# Shaping a minibinder for a DUF5666 protein

How does a small helical protein cover a surface that is partly greasy and partly charged? The site on this target, a bacterial DUF5666 domain-containing protein, mixes methionine, cysteine and alanine with lysine, histidine, serine and aspartate. A binder has to shield the nonpolar atoms from water while leaving the polar ones either solvated or paired.

Target sequence: MKRILMTGFLFAGVSLAATWSGTLVDVMCKAKDLASHTAKCGVACAKSGFGVVLADGKFVKFDESGNAKALAALKSTAKEKDLKVKVTGELDGETVKVTSIELQ

Starting binder, 76 residues: SRRRLRRAMREIEDMIENQNNDPYEDFIADTMELINEVMDDIKEKIFEEFLREAAKADTLGEFKDVLREFIRKALQ

Modelled complex:
Amino acid sequence: MKRILMTGFLFAGVSLAATWSGTLVDVMCKAKDLASHTAKCGVACAKSGFGVVLADGKFVKFDESGNAKALAALKSTAKEKDLKVKVTGELDGETVKVTSIELQ
Amino acid sequence: SRRRLRRAMREIEDMIENQNNDPYEDFIADTMELINEVMDDIKEKIFEEFLREAAKADTLGEFKDVLREFIRKALQ
């Protein structure tokens, strides 16, 4: 006879962390030209906020913490173009509450 | 300061009116760098409107039009 313990009940199904992979873009440039998007433009336009453009073309916007992390990553990278990123965080509506951003 | 703001806006106006072959993204970056240098002298609502309108611009010509309107409002 199987004993089913409900002691883990308060922990069930509350795994909201996800990963998005795509191209890091500022909001001002998100629809203009991904292939020519540069770290210089991202830094210059940082006040518009950031997000990631996924392989299917969808744009997922970052929260304020994610915008700061994205800017810091852009300032520290040697990459000029092809700003591929992996973003970890929780989706809240159309915005990601970013935990980490890794430039690839 | 208002003198620094006017100087930055005049420099952007010169960039708008010059014929150049710079890529659209480089033009955006260069103009935004000038705006960022004088951000403290620009009213928040005027800058927020600029960001909304600039995000809608699909061409360099449209972006230049957005910049012209922004400059006019920033210098009022």
């Amino acid at each position: 006879m199987k004993r089913i313990l409900m002691t883990g009940f308060l922990f069930a199904g509350v795994s909201l962390a996800a990963t998005w992979s795509g191209t890091l873009v500022d909001v001002m440039c998100k629809a203009k030209d991904l292939a020519s998007h540069t770290a210089k433009c991202g830094v210059a336009c940082a006040k518009s906020g950031f997000g990631v453009v996924l392989a299917d073309g969808k744009f997922v916007k970052f929260d304020e913490s994610g915008n700061a992390k994205a800017l810091a990553a852009l300032k520290s990278t040697a990459k000029e173009k092809d700003l591929k990123v992996k973003v970890t965080g929780e989706l809240d509506g159309e915005t990601v509450k970013v935990t980490s951003i890794e430039l690839q | 300061s208002r003198r620094r703001l006017r100087r930055a806006m005049r420099e952007i106006e010169d960039m708008i009116e010059n014929q150049n072959n710079d890529p659209y993204e480089d033009f955006i970056a260069d103009t935004m760098e000038l705006i960022n240098e004088v951000m403290d002298d620009i009213k928040e609502k005027i800058f927020e409107e600029f960001l909304r309108e600039a995000a809608k611009a699909d061409t360099l010509g449209e972006f230049k039009d957005v910049l012209r309107e922004f400059i006019r409002k920033a210098l009022q």

All structures and binding changes here come from computational prediction, not from measurement. Each candidate adds one binder mutation to the best design so far, called the incumbent, and is compared with it.

## Along helix 2

The starting binder meets the target with its second and third helices. On helix 2, M32 lies against target M28, A44 and C45, and D30 forms a salt bridge with target K40. Helix 3 contributes F47, L51 and A54.

Is N36Y predicted to be beneficial, detrimental or neutral? Detrimental, by a wide margin. Binder N36, on helix 2, hydrogen-bonds to the backbone of target A44. With tyrosine there, the binder cannot be placed reliably on the target. A reasonable inference is that the large ring cannot stand in for a short amide so close to the target's main chain.

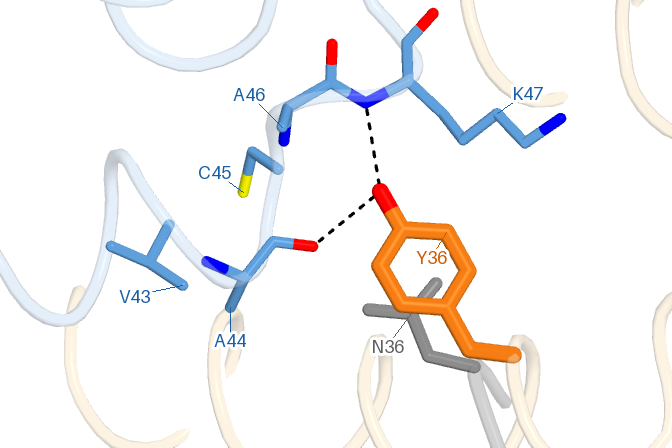
N36Y near target A44, C45 and K47, with the old side chain in gray, the new one in orange and target residues in blue. These views use one predicted model apiece and draw its polar contacts as dashes; the description keeps to bonds found in a majority of the models.

Does E25H bring stronger predicted binding than the incumbent's? No, the two are about level. Binder E25, early in helix 2, rests against target H37 and C41 and hydrogen-bonds to H37 and the backbone of T38. Histidine gives up both bonds but keeps the packing and extends it to target C29. The gain and losses may roughly cancel, and the incumbent keeps its glutamate.

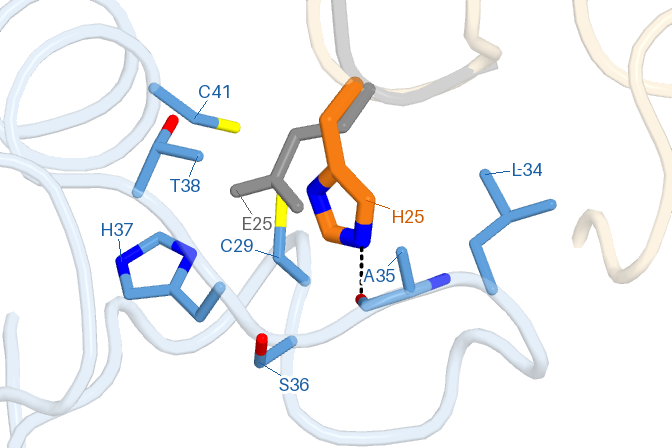
E25H with target C29, H37, T38 and C41.

If E33D is introduced, is binding predicted to drop? No, it is predicted to stay level. Binder E33 on helix 2 only grazes target K40 and A44, and the shorter aspartate grazes A44 alone. Nearby, binder I28 gains contact with target M28 and binder N36 bonds to target K47, while binder A29 loses contact with target K40. This reshuffling brings no net advantage.

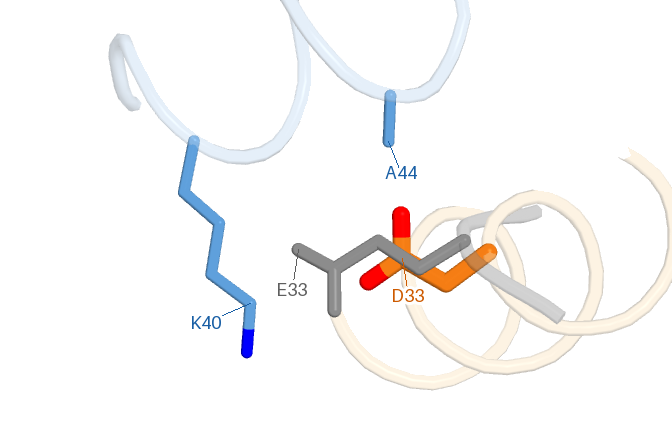
E33D beside target K40 and A44.

What is the expected affinity change for I28M? None to speak of. Binder I28, on helix 2, lies just within reach of target M28, C29 and C45. The longer, flexible methionine settles against the first two of these. Closer packing might be expected to help, so the contacts leave the tie unexplained, and isoleucine stays.

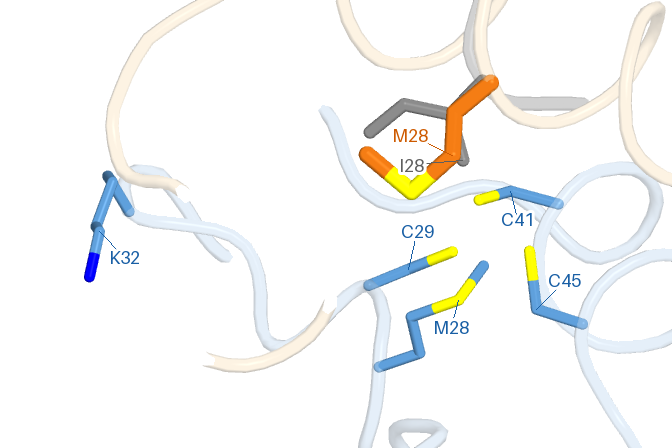
Binder I28M among target M28, C29, K32, C41 and C45.

Does M39V do anything to predicted binding? Yes, it strengthens it. At this helix 2 position, methionine and valine both lie against target K47, so the contacts do not reveal why. One possibility is that compact valine meets the lysine's hydrocarbon stem with less flexibility to surrender. M39V is carried forward in the new incumbent.

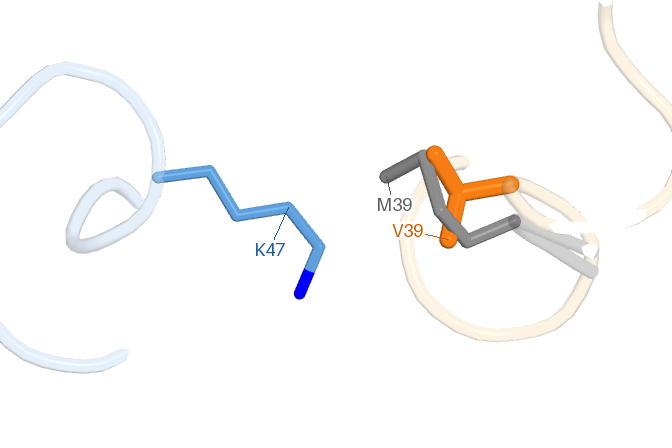
M39V next to target K47.

## Helix 3 and the polar positions of helix 2

Would you expect F50Y to help binding, harm it or leave it alone? The prediction is neutral. Binder F50, on helix 3, brushes target M28, and tyrosine does the same. The added hydroxyl finds no target partner, and the contact between binder V39 and target K47 lapses without evident cost. Either ring seems acceptable, and F50 remains.

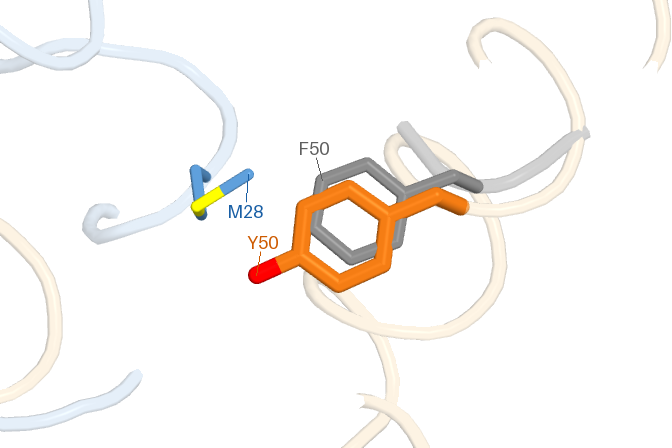
F50Y near target M28.

Does N36V give stronger modelled binding than the incumbent's? No, it is far weaker. Valine's side chain cannot make the hydrogen bond that asparagine offers to the backbone of target A44, and no dependable arrangement of the complex emerges. A small replacement has now fared as badly as a large one, which suggests that the amide itself matters at this point on helix 2.

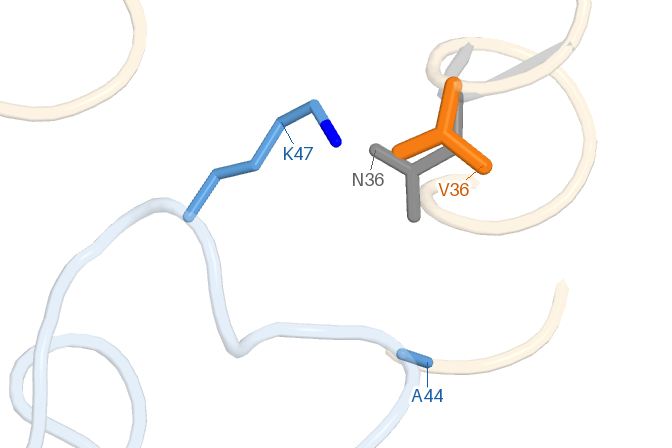
N36V laid onto the earlier design's pose, with target A44 and K47.

Suppose E25R is made: does predicted binding fall? Yes, it falls. Glutamate lies against target H37 and C41 and hydrogen-bonds to both the side chain and backbone of H37. Arginine still touches C41 but transfers its bonds and other packing to target S36. Since the tolerated histidine keeps contact with target H37, leaving that residue may be the cost, although the reversed charge could also contribute.

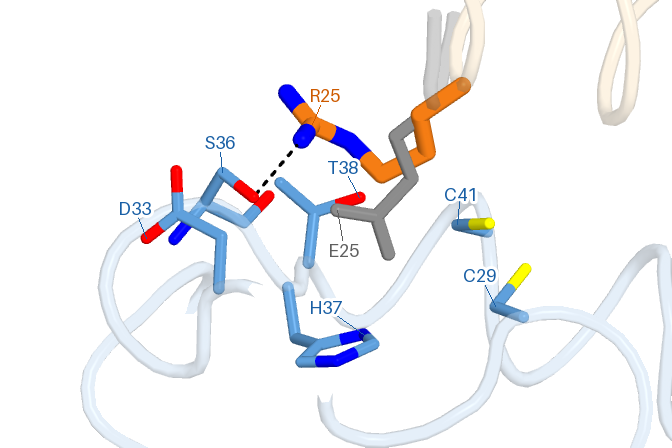
E25R with target S36, H37, T38 and C41.

How is affinity expected to change with E33R? It decreases. Arginine skims target K40 and A44 just as glutamate does, so the contacts alone give no explanation. Putting a positive charge in place of a negative one beside a lysine is a plausible penalty, consistent with the harmless swap to aspartate.

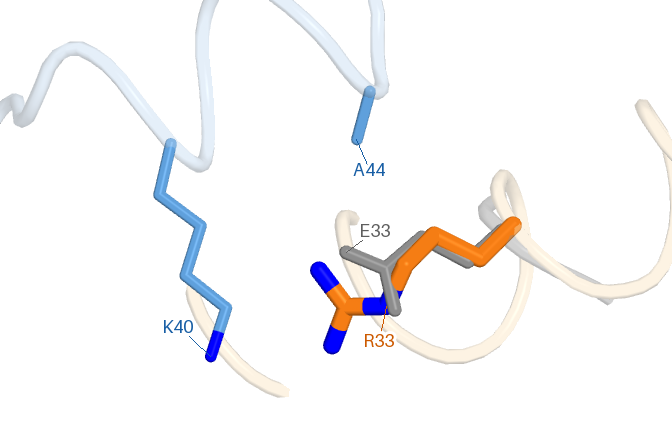
E33R beside target K40 and A44.

Has D26V any effect on computed binding? Not really. Neither aspartate nor valine holds a lasting contact with the target from this helix 2 position, so the new nonpolar side chain apparently has little to cover. A hydrogen bond appears between binder N36 and target K47, as it does with E33D, again without a net gain. The incumbent is unchanged.

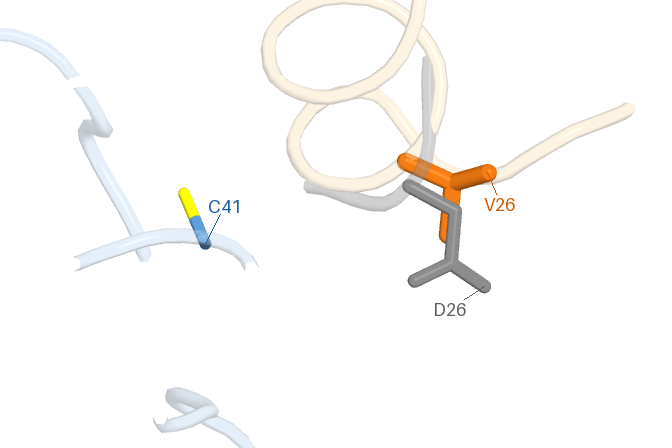
D26V shown with target C41.

## Around target M28 and A44

Is the predicted effect of A54Y favorable, unfavorable or neutral? Strongly unfavorable. Binder A54, on helix 3, sets its methyl group against target M28 while its backbone hydrogen-bonds to target K32. The tyrosine candidate yields no trustworthy bound structure. The chains probably approach too closely here to admit an aromatic ring.

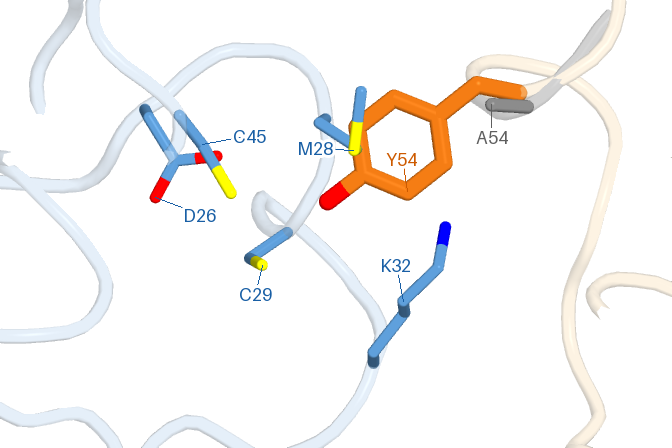
A54Y laid onto the earlier design's pose, with target D26, M28, C29, K32 and C45.

Does M32I improve on the incumbent's predicted binding? No, it weakens it greatly. Binder M32 reaches from helix 2 to target M28, A44 and C45, the nonpolar middle of the site. With isoleucine, the binder's position becomes uncertain. Both residues are hydrophobic, so shape is the likely issue: a shorter chain that branches beside the backbone may not fit where slender methionine does.

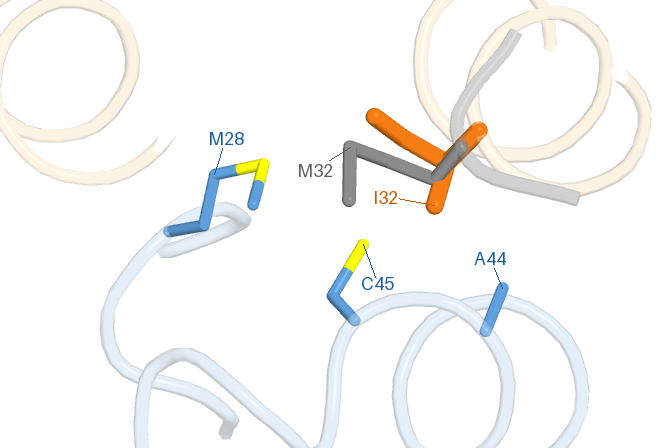
M32I with target M28, A44 and C45.

With F50E in place, is binding expected to drop? Yes, it is. The light touch of phenylalanine on target M28 disappears, and two other contacts go with it: binder V39 with target K47, and binder L51 with target S48. Given that tyrosine is tolerated, a ring here may support the packing around helix 3 in a way that a charged glutamate cannot.

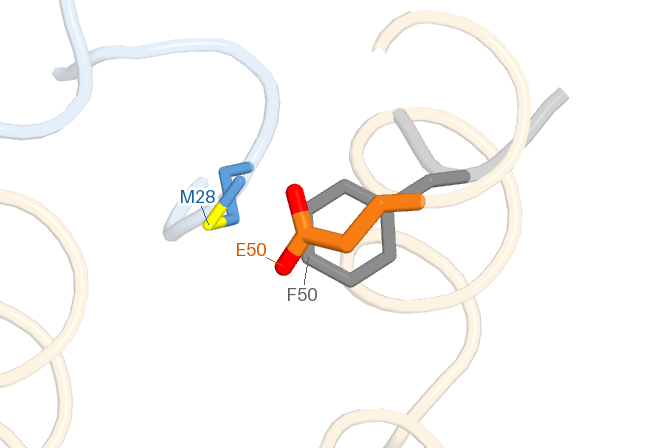
F50E near target M28.

What affinity change is predicted for E33Y? A decrease. Where glutamate makes only glancing contact, tyrosine lies against target K40 and A44 and hydrogen-bonds to the K40 backbone. These added contacts do not account for the result. Across aspartate, arginine and tyrosine, only the acid holds level, which points to a useful attraction between binder position 33 and target K40, or perhaps to a limit on bulk.

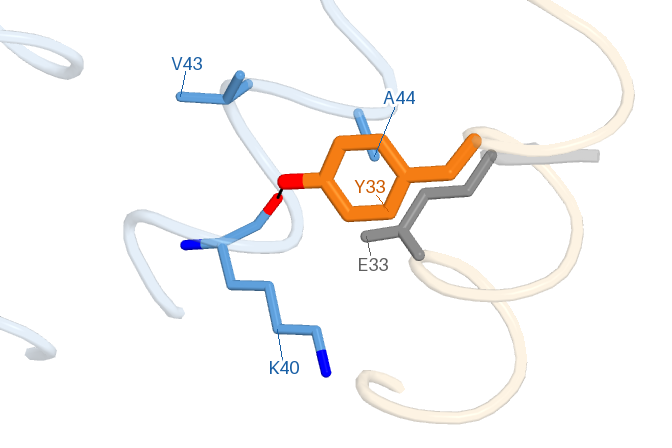
E33Y beside target K40, V43 and A44.

Does L51I matter at all to modelled binding? Yes, it weakens it. In the incumbent, L51 on helix 3 touches target K47 and S48, whereas isoleucine retains only S48. The two side chains contain the same atoms, but moving the branch toward the backbone seems to take nonpolar surface away from the lysine's stem. Leucine stays.

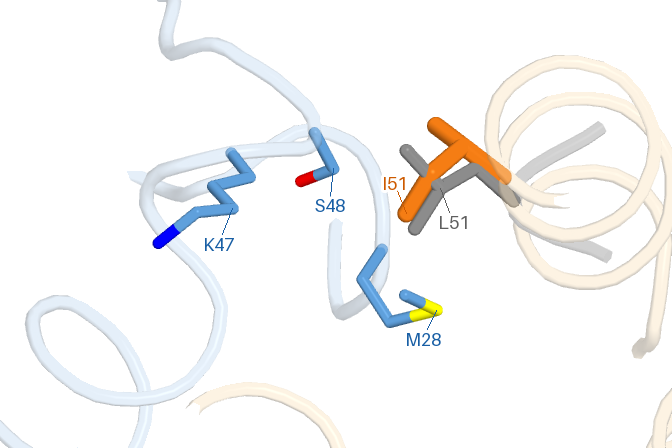
L51I with target M28, K47 and S48.

## Facing the target's loop

Does D58L count as beneficial, detrimental or neutral in the prediction? Beneficial. Binder D58, in the loop after helix 3, has no stable partner on the target. Leucine reaches target A31, and binder I28 also gains contact with target C41. Covering the alanine's methyl group plausibly extends the nonpolar interface outward. D58L joins M39V in the incumbent.

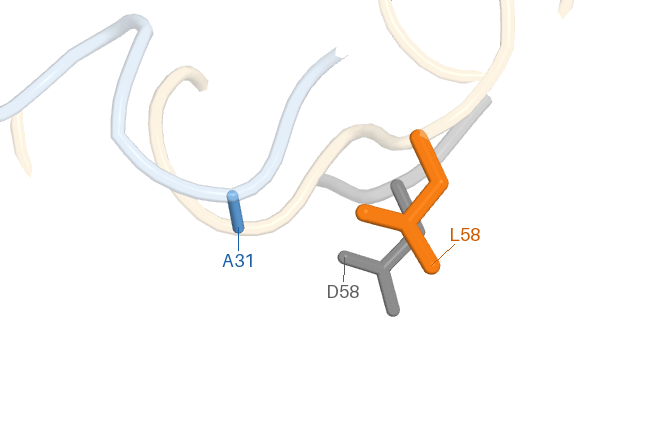
D58L next to target A31.

Does E25H, made on this incumbent, bring stronger predicted binding? Yes, it does. Here glutamate touches target S36, H37 and C41 and hydrogen-bonds to H37 and the T38 backbone. Histidine keeps that packing, adds target C29, and trades the old bonds for one to the backbone of target D33.

The same mutation is neutral in the starting design, where histidine makes neither the bond to target D33 nor the contact with S36. M39V + D58L may seat the binder a little differently, though the comparison cannot say which of them is responsible. E25H is carried forward.

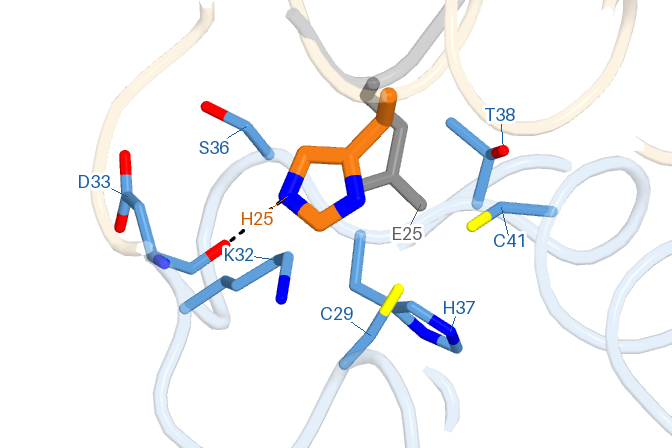
E25H with target C29, D33, S36, H37 and C41.

Assuming Y24L is introduced, is binding predicted to decline? No, it holds about steady. Tyrosine and leucine, near the beginning of helix 2, both rest against target K32. Nonpolar contact with the lysine appears to be enough, with no evident need for the ring or its hydroxyl. The incumbent keeps Y24.

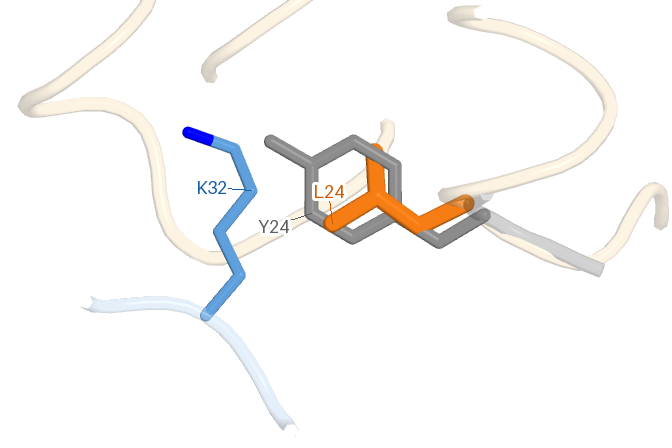
Y24L beside target K32.

## The whole interface

The best design overall is E25H + M39V + D58L. Its predicted binding is far better than that of the starting design, and its interface is modelled with confidence.

Its sequence: SRRRLRRAMREIEDMIENQNNDPYHDFIADTMELINEVVDDIKEKIFEEFLREAAKALTLGEFKDVLREFIRKALQ

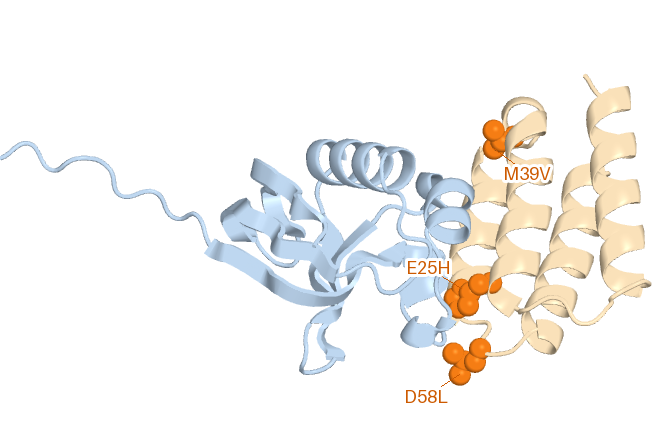
The whole final complex, with the target in pale blue, the binder in pale orange and the side chains that differ from the start as orange spheres.

## What this target wants from a binder

At the center, the predictions favor a close fit of shape and chemistry. Binder position 32 suits an unbranched methionine against target M28, A44 and C45. Position 36 suits an asparagine that bonds to the backbone of target A44, and position 54 a small alanine against target M28. Every replacement tried at these three positions brings a large predicted loss.

Around that center, they favor nonpolar side chains: binder V39 and F47 against target K47, binder L51 against target S48, and binder L58 against target A31. Phenylalanine and tyrosine serve about equally at binder position 50, as do tyrosine and leucine at 24. Near target K40, the best design keeps the salt bridge from binder D30, which is never varied, and an acid is preferred at binder position 33. With V39 and L58 present, histidine is favored at binder position 25, where it touches target H37 and bonds to the backbone of target D33.

On the binder, the predictions argue against bulk at 54, isoleucine at 32 or 51, removing the amide at 36, glutamate at 50, arginine at 25, and arginine or tyrosine at 33. They favor side chains whose shape and charge suit their neighbors, even over alternatives that touch more of the target.